# Side-chain swaps in a minibinder against an Rrf2 family regulator

The target was a bacterial transcriptional regulator of the Rrf2 family. Its site was a largely helical surface, mixing hydrophobic and basic side chains, with neighbouring strands and loops. The binder was a 72-residue miniprotein. Every structure and binding outcome here was predicted computationally, and none was measured in an experiment.

Target sequence: MASVNTQFSIAVHVMTAIAHHDGIFASEILAGSVNANPVFVKRILVKLSKAKLAKTTVGKSGGYGLARSPKSISLLDIYSAVNPPDAFAIHTYPVRKECVVSSNIKEVMSDILVDTQEAVHRELRQTTLADVVAKIRARSD

Starting binder sequence: NNYTPEEQAILREMGRVLDRVLYLLDKVIDAEADPDAPPSLRRAIEAGLRTATPIAEALEDAFDEAQRRRNQ

This is the structural model for those sequences.
Amino acid sequence: MASVNTQFSIAVHVMTAIAHHDGIFASEILAGSVNANPVFVKRILVKLSKAKLAKTTVGKSGGYGLARSPKSISLLDIYSAVNPPDAFAIHTYPVRKECVVSSNIKEVMSDILVDTQEAVHRELRQTTLADVVAKIRARSD
Amino acid sequence: NNYTPEEQAILREMGRVLDRVLYLLDKVIDAEADPDAPPSLRRAIEAGLRTATPIAEALEDAFDEAQRRRNQ
């Protein structure tokens, strides 16, 4: 099985850590929270910075903060910034023209998966980074 | 530690290049926001980004290949 793409979950983790502590953090501190090699967090920070969701402050005491209020950042904004592959893919084996299923299934599945992906986007749009922070705080007694 | 020496060397170089990319992204945003910035400054920063980004991608490919060999 191909590796699962975790970039979205790492990005949400990083953004939540920044928002929860309301500060500016070095990539090494954010990587400590994720418990991952800092290089993989830096890859995510490039994408978040390009999307204007995170901002850098250069220099010795620099780091990463939010570019916008957590209330204004949806999970769909973060999802789009990391642009992960769709959750499902259609197989690419050749069509057997004699088989009505083989001749048509890719188009039928393509239509179904478009609707599925739209539902994923719709759910992600409804949740903000502020909501995620609130859920985290509710779980820490 | 879970990385081979080859993997660790690649990750160190990726980190250096990604730090440079992040620095240049900050500087291109600054230059875009400054109406007094010379156009040649913005062009130089953007050229740096165009150079550094493929290097980071090549190092990612090298890391993935090193992991593939180890997992065989």
């Amino acid at each position: 099985m191909a590796s699962v793409n975790t970039q979205f979950s790492i990005a949400v983790h990083v953004m939540t850590a920044i928002a929860h502590h309301d500060g500016i953090f070095a990539s090494e501190i954010l990587a400590g929270s994720v418990n991952a090699n800092p290089v993989f967090v830096k890859r995510i920070l490039v994408k978040l910075s390009k999307a204007k969701l995170a901002k850098t402050t250069v220099g010795k005491s620099g780091g990463y903060g939010l570019a916008r209020s957590p209330k204004s950042i949806s999970l769909l904004d973060i999802y789009s910034a990391v642009n992960p592959p769709d959750a499902f893919a259609i197989h690419t084996y050749p069509v057997r023209k004699e088989c009505v299923v083989s001749s048509n299934i890719k188009e039928v599945m393509s239509d179904i998966l478009v609707d599925t992906q739209e539902a994923v986007h719709r759910e992600l749009r409804q949740t903000t980074l502020a909501d995620v922070v609130a859920k985290i705080r509710a779980r820490s007694d | 530690n879970n990385y081979t020496p080859e993997e660790q060397a690649i990750l160190r170089e990726m980190g250096r290049v990604l730090d440079r990319v992040l620095y240049l992204l900050d500087k291109v945003i600054d230059a875009e926001a400054d109406p007094d910035a010379p156009p040649s400054l913005r062009r130089a920063i953007e050229a740096g980004l165009r150079t550094a980004t493929p290097i980071a991608e090549a190092l990612e490919d090298a890391f993935d290949e090193a992991q593939r060999r180890r997992n065989q």

The helical part of the site ran from Val39 to Lys50, and the strands contributed Lys55, Thr56 and Tyr64. The binder laid its first helix along this surface. Each mutant was made from the best design up to that point, called the parent sequence.

## 1. Methionine 14 to glutamate

With methionine 14 changed to glutamate, the binder was predicted to grip the target far better. The methionine, in the first helix, had rested against the target's Val39. Glutamate kept that contact and added a salt bridge to the target's Arg43, while the binder's Tyr3 settled against the target's Phe40. Pairing a carboxylate with the arginine probably accounted for much of the gain. This mutant became the parent sequence.

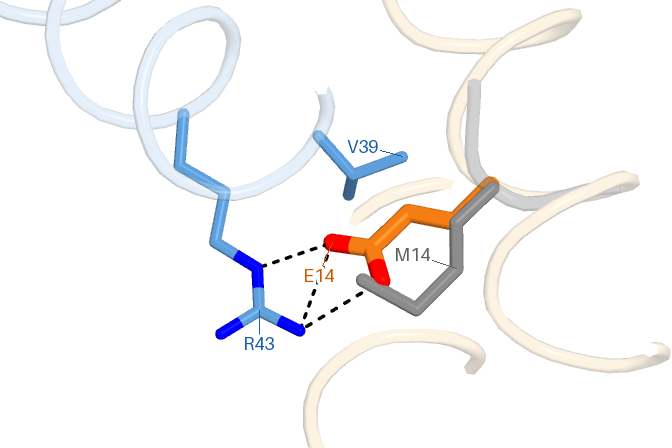
Methionine 14 to glutamate beside the target's Val39 and Arg43, with the old side chain gray, the new one orange and target residues blue. The close-ups each come from a single predicted structure, whose polar contacts are dashed; the text counts only contacts that most of the models share.

## 2. Leucine 25 to isoleucine

Where leucine 25 became isoleucine, predicted affinity climbed. Farther along the first helix, leucine had touched the target's Val46 and Lys50, and isoleucine reached Ser49 as well. The binder's Tyr23 and Ile29 also picked up the target's Val58 and Lys52, respectively, suggesting that this end of the helix sat more snugly. The swap was carried forward.

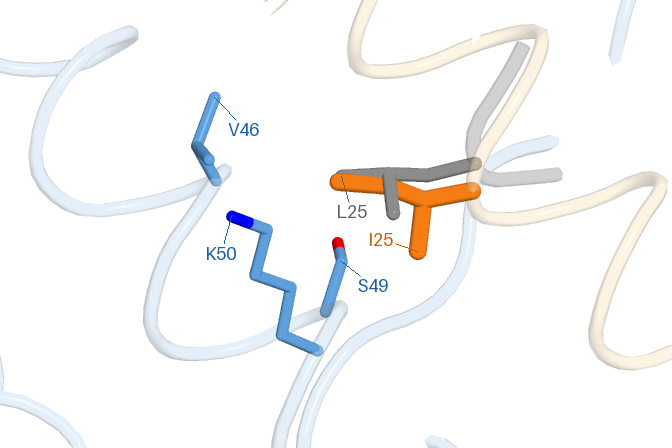
Leucine 25 to isoleucine, with the target's Val46, Ser49 and Lys50.

## 3. Leucine 11 to arginine

In the modelled complex, leucine 11 to arginine was a strongly affinity-reducing swap. Leucine, early in the first helix, had covered the target's Val39 and Phe40. Arginine held only Val39 and brought its positive charge near the target's Arg43, and the binder's Tyr3 and Phe63 also came away from Phe40. Repulsion and a broken hydrophobic cluster probably outweighed a new hydrogen bond from the binder's Asp26 to the backbone of the target's Thr56.

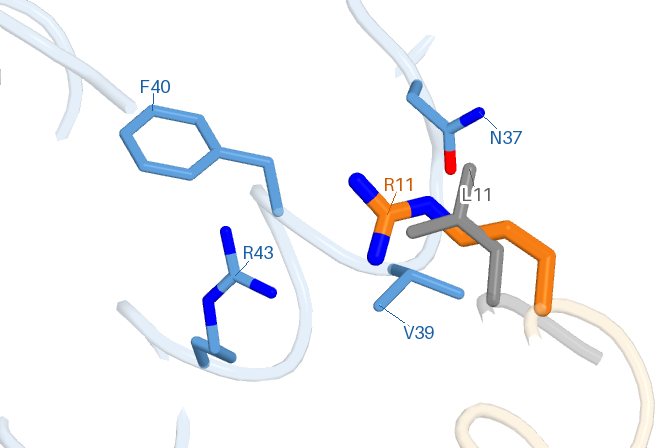
Leucine 11 to arginine, with the target's Asn37, Val39, Phe40 and Arg43.

## 4. Glutamate 14 to threonine

With glutamate 14 swapped to threonine, the computed grip was far worse. Threonine still touched the target's Val39 but, being short and neutral, could not form the salt bridge to Arg43. The binder's Tyr3 and Tyr23 also lost the target's Phe40 and Val58. As with methionine, contact with Val39 alone seemed a poor substitute for the charge pair, and glutamate stayed.

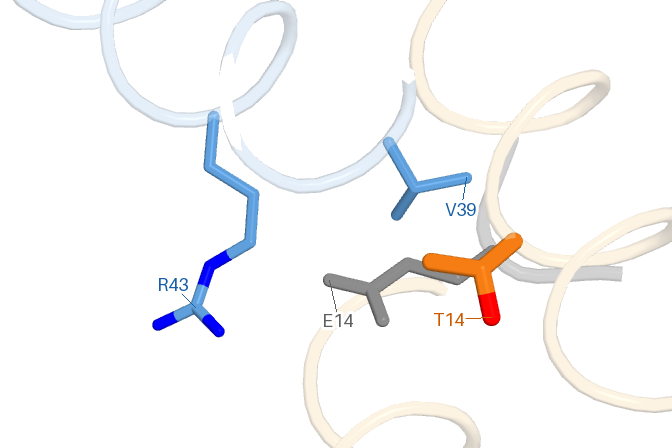
Glutamate 14 to threonine, with the target's Val39 and Arg43.

## 5. Isoleucine 45 to leucine

Where isoleucine 45 became leucine, predicted affinity was preserved. Neither side chain at this second-helix position made a lasting contact with the target, so the interface presumably had little to respond to. The parent sequence was unchanged.

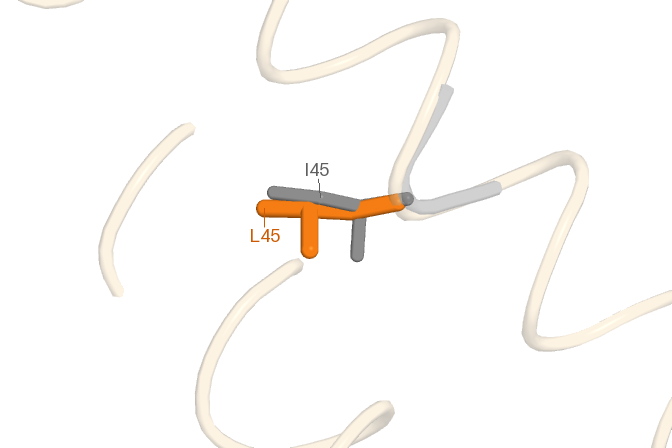
Isoleucine 45 to leucine, with no target residue near enough to draw.

## 6. Glutamate 14 to glycine and isoleucine 29 to alanine

Together, glutamate 14 to glycine and isoleucine 29 to alanine sharply reduced computed affinity. In the parent sequence, Glu14 had engaged the target's Val39 and Arg43, and Ile29 the target's Lys52. The mutant could not be placed reliably on the target, so its contacts were unknown. Both swaps trimmed interface side chains, and glycine tends to loosen helices, but their shares of the loss could not be separated.

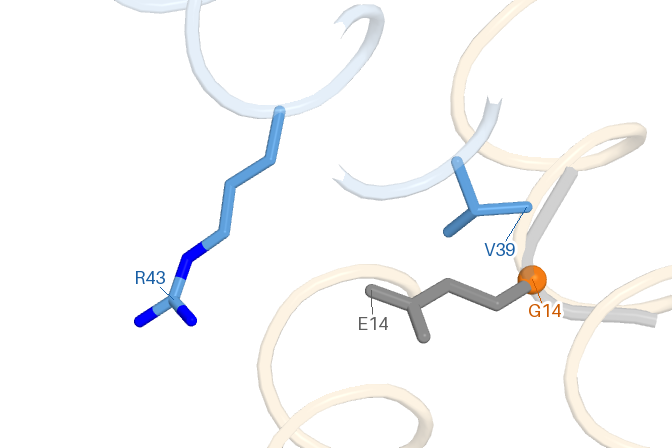
Glutamate 14 to glycine, with the target's Val39 and Arg43.

## 7. Isoleucine 25 to leucine and aspartate 26 to methionine

With isoleucine 25 changed to leucine and aspartate 26 to methionine, the binder was predicted to hold about as well as before. Leucine kept the target's Val46 and Lys50 but gave up Ser49, and the binder's Ile29 left the target's Lys52. Methionine lay against the target's Thr56, as aspartate had, and extended to Val58. Losses and gains may have cancelled, or both may have been small. Neither swap was kept.

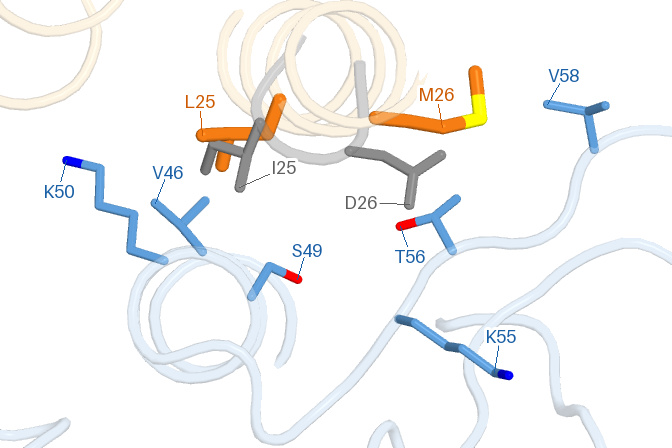
Isoleucine 25 to leucine and aspartate 26 to methionine, with the target's Val46, Ser49, Lys50, Lys55, Thr56 and Val58.

## 8. Aspartate 26 to threonine and phenylalanine 63 to tyrosine

Where aspartate 26 became threonine and phenylalanine 63 became tyrosine, modelled affinity held steady. Threonine made a hydrogen bond to the target's Thr56 in place of aspartate's simple contact. On the second helix, tyrosine met the target's Phe40 as phenylalanine had, although the binder's Tyr3 lost that ring. The exchange brought no apparent net benefit, and the parent sequence stood.

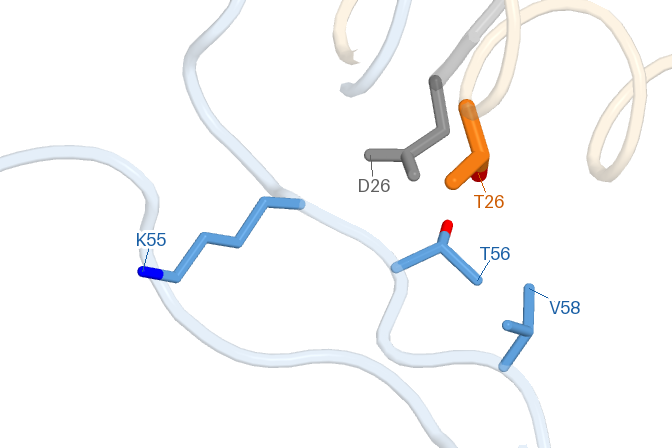
Aspartate 26 to threonine, with the target's Lys55, Thr56 and Val58.

## 9. Aspartate 26 to glutamine and isoleucine 45 to leucine

For the modelled complex, aspartate 26 to glutamine with isoleucine 45 to leucine was an affinity-enhancing pair. Aspartate had only leaned on the target's Thr56, whereas glutamine lay against Lys55 and Thr56 and hydrogen-bonded to the latter's backbone. The binder's Leu45 made no lasting contact and had been neutral alone on the same parent sequence. The gain therefore probably came from glutamine, whose longer side chain could bring an amide to the target's strand. Both swaps were carried forward.

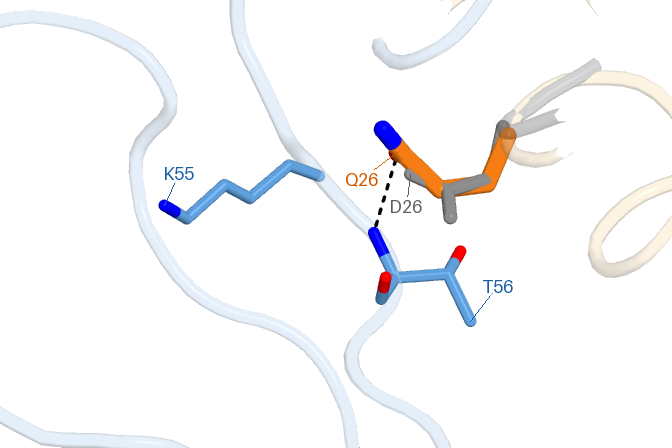
Aspartate 26 to glutamine, with the target's Lys55 and Thr56.

## 10. Serine 40 to alanine

With serine 40 swapped to alanine, the predicted grip was about the same. This second-helix residue had no persistent contact with the target in either form, so removing its hydroxyl apparently cost the interface nothing. Serine was retained.

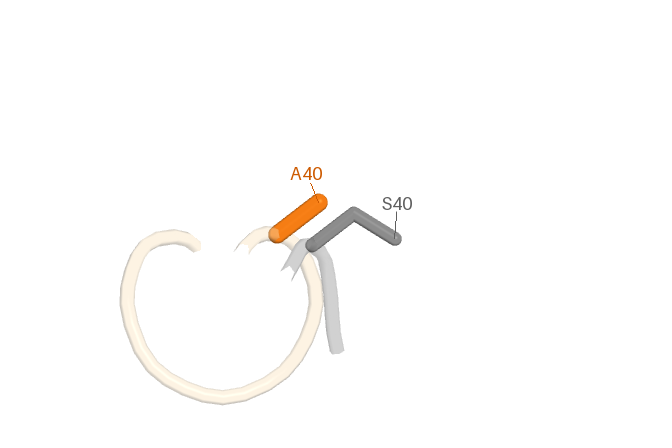
Serine 40 to alanine, with no target residue within drawing distance.

## 11. Leucine 18 to glutamate and phenylalanine 63 to lysine

Where leucine 18 became glutamate and phenylalanine 63 became lysine, predicted affinity fell steeply. Leu18, midway along the binder's first helix, had lain against the target's Lys42 and Arg43, and Phe63 against the target's Phe40. No trustworthy arrangement emerged for the mutant. Glutamate might look a natural partner for those basic residues, but their long hydrocarbon stems also offer a surface suited to leucine. Replacing hydrophobic contacts with charges probably did the damage, though neither swap could be singled out.

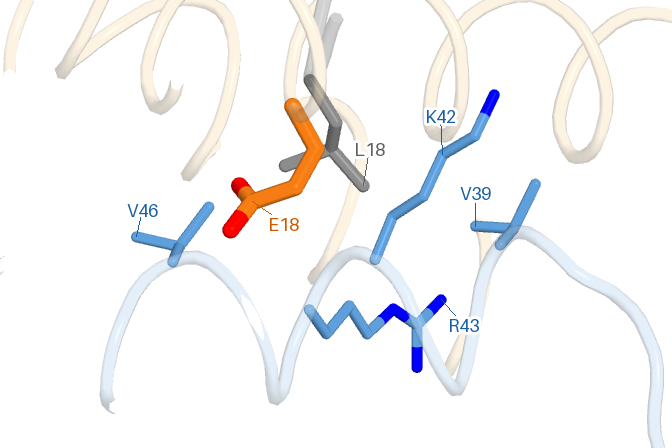
Leucine 18 to glutamate, overlaid on the earlier design's pose, with the target's Val39, Lys42, Arg43 and Val46.

## 12. Valine 21 to leucine

In the computed complex, valine 21 to leucine was affinity-neutral. Both side chains met the target's Val46 from the first helix. There seemed to be room for the extra carbon, but it found no new partner, and valine stayed.

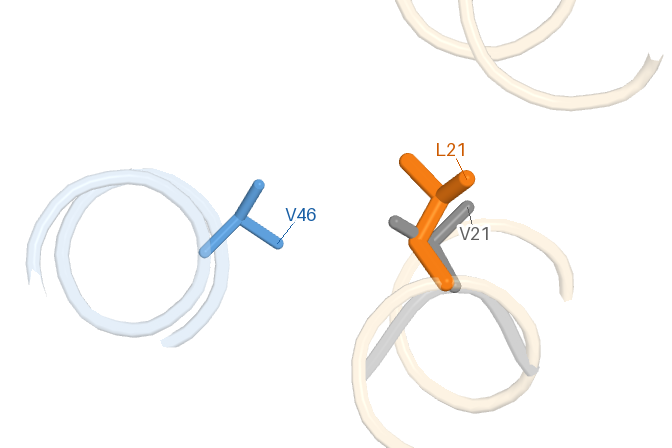
Valine 21 to leucine, with the target's Val46.

## 13. Glycine 15 to serine and valine 21 to isoleucine

With glycine 15 changed to serine and valine 21 to isoleucine, the binder was expected to grip much as before. Glycine had only grazed the target's Val39 and Lys42, while serine hydrogen-bonded to Lys42. Isoleucine kept valine's contact with the target's Val46. A surface hydrogen bond often just replaces one to water, which may explain the lack of benefit. Neither swap was adopted.

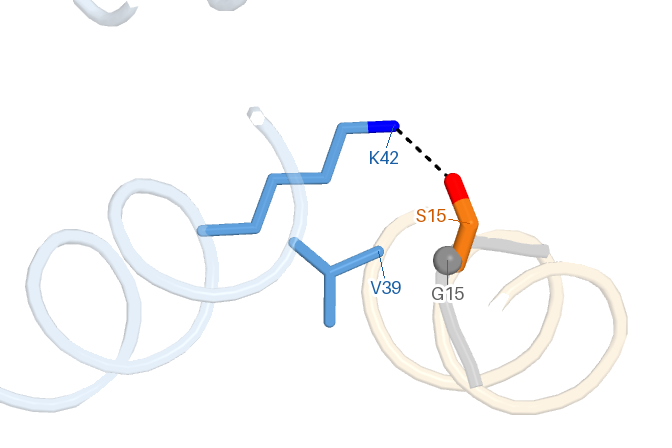
Glycine 15 to serine, with the target's Val39 and Lys42.

## 14. Leucine 22 to tyrosine

Where leucine 22 became tyrosine, predicted affinity dropped. This first-helix leucine had nestled among the target's Lys42, Leu45, Val46 and Tyr64. Tyrosine lost Lys42, kept the rest and reached Ser49 and Thr56, but the binder's Tyr23 and Ile25 parted from the target's Val58 and Val46. The larger ring probably fitted at its neighbours' expense, and leucine remained.

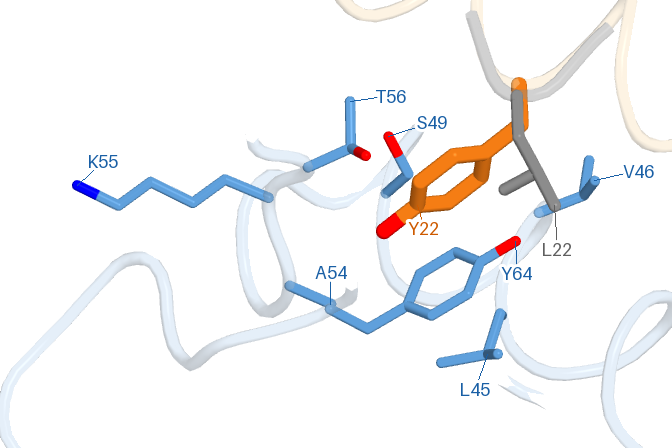
Leucine 22 to tyrosine, with target residues including Leu45, Val46, Ser49, Thr56 and Tyr64.

## 15. Isoleucine 25 to leucine

For the modelled complex, isoleucine 25 to leucine was an affinity-neutral swap. Leucine kept the target's Ser49 and Lys50 but lost Val46. Isoleucine had been plainly better in mutant 2, before the binder carried Gln26 and Leu45, so its advantage may have depended on the surrounding sequence. The contacts did not settle this, and isoleucine stayed.

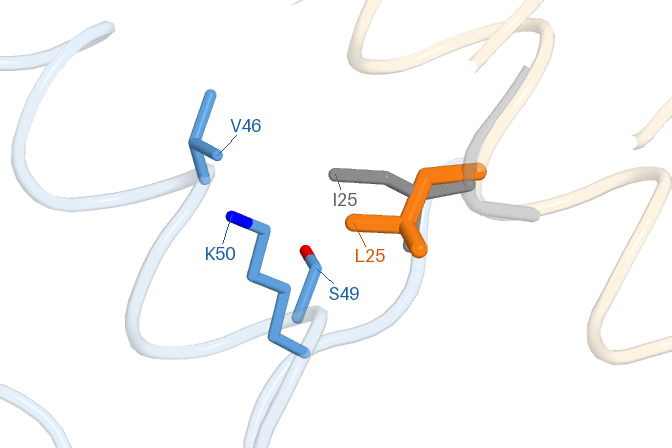
Isoleucine 25 to leucine, with the target's Val46, Ser49 and Lys50.

## 16. Leucine 18 to proline

With leucine 18 swapped to proline, the predicted grip was far weaker. Leucine had covered the target's Lys42 and Arg43, and the mutant had no dependable placement from which to read contacts. Proline lacks the backbone hydrogen that a helix needs, so it probably distorted the main binding helix as well as removing leucine's surface.

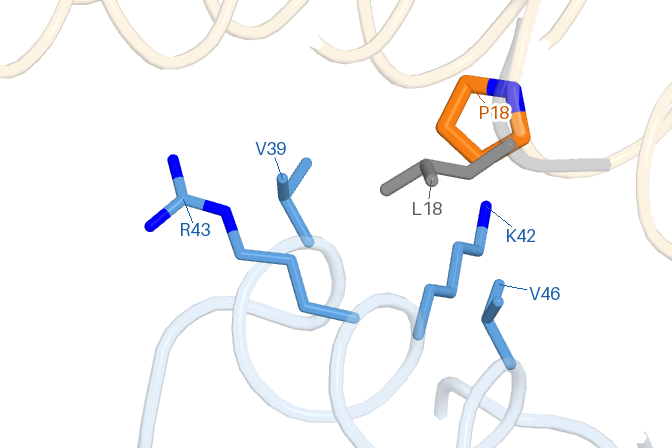
Leucine 18 to proline, overlaid on the earlier design's pose, with the target's Val39, Lys42, Arg43 and Val46.

## 17. Valine 28 to isoleucine

Where valine 28 became isoleucine, computed affinity was essentially unchanged. Although it belonged to the first helix, this position made no sustained contact with the target before or after, which probably explained the tolerance. The swap was not kept.

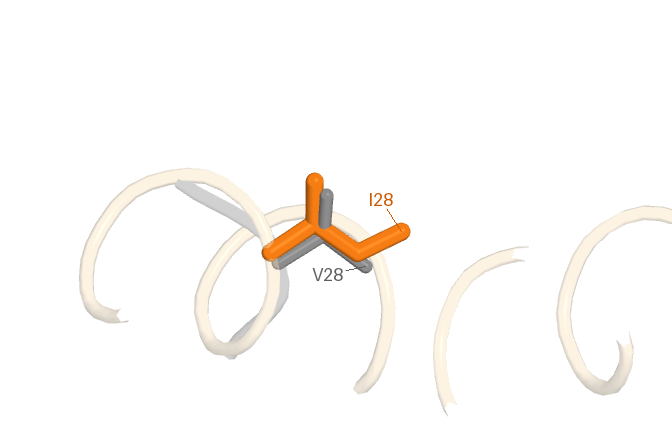
Valine 28 to isoleucine, with no target residue close enough to show.

## 18. Leucine 11 to threonine and leucine 18 to asparagine

Leucine 11 to threonine with leucine 18 to asparagine greatly reduced predicted affinity. Threonine retained the target's Val39 but lost Phe40. Asparagine touched the target's Val46 instead of Lys42 and Arg43, and the binder's Leu22 also lost Lys42. These smaller, polar side chains probably covered the target's helix poorly, though either swap could have dominated. Both leucines stayed.

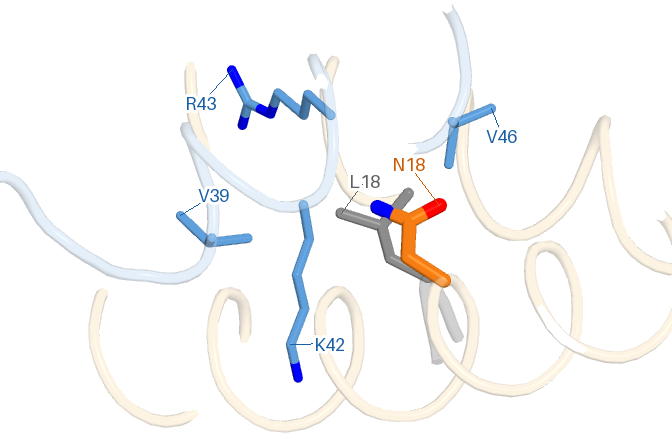
Leucine 18 to asparagine, with the target's Val39, Lys42, Arg43 and Val46.

## 19. Phenylalanine 63 to isoleucine

With phenylalanine 63 changed to isoleucine, the modelled grip was about the same. The ring had rested on the target's Phe40, whereas isoleucine merely brushed Arg43. That aromatic contact therefore seemed dispensable, at least with another hydrophobic residue in its place. The parent sequence was retained.

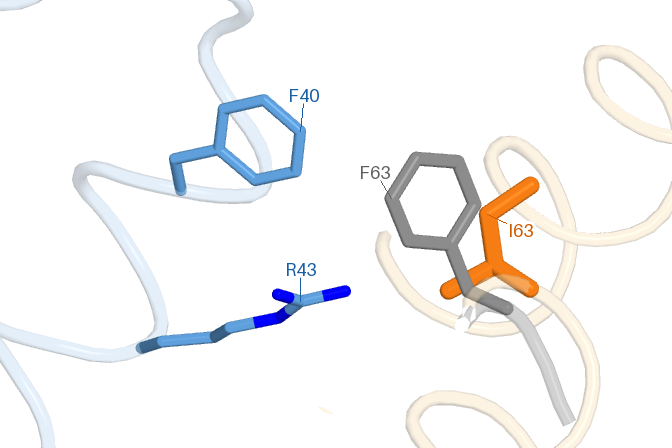
Phenylalanine 63 to isoleucine, with the target's Phe40 and Arg43.

## The best design and what the target wants

The best design was mutant 9, which combined methionine 14 to glutamate, leucine 25 to isoleucine, aspartate 26 to glutamine and isoleucine 45 to leucine. It was predicted to bind far better than the start, with a confidently modelled interface.

Final binder sequence: NNYTPEEQAILREEGRVLDRVLYLIQKVIDAEADPDAPPSLRRALEAGLRTATPIAEALEDAFDEAQRRRNQ

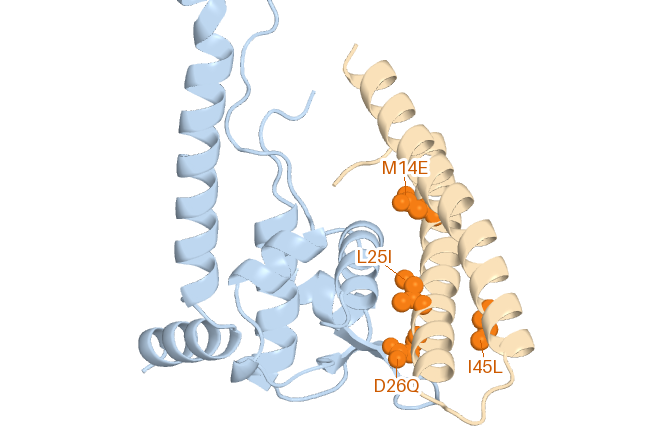
The final complex, with the target pale blue, the binder pale orange and side chains that differ from the start as orange spheres.

The predictions favored a helix with a hydrophobic face and well-placed polar partners beside it. On the binder, that meant leucine at 11 for the target's Val39 and Phe40, at 18 for its Lys42 and Arg43, and at 22 for the patch around its Leu45, Val46 and Tyr64. They favored glutamate at binder position 14 to pair with the target's Arg43, and glutamine at 26 to reach the backbone of its Thr56. The binder's Asp19 and Glu60 also formed salt bridges with the target's Lys42 and Arg43, respectively, though neither was varied.

Binder positions 21 and 25 accepted the branched hydrophobic residues tried, with isoleucine at 25 ahead in only one setting. Position 63 tolerated tyrosine or isoleucine, and conservative swaps at 28, 40 and 45 made little difference. The predictions argued against a positive charge at 11, loss of the carboxylate at 14, proline at 18 and a bulky tyrosine at 22. They also disfavored polar or charged replacements for the binder's Leu18, although those were seen only alongside a second swap.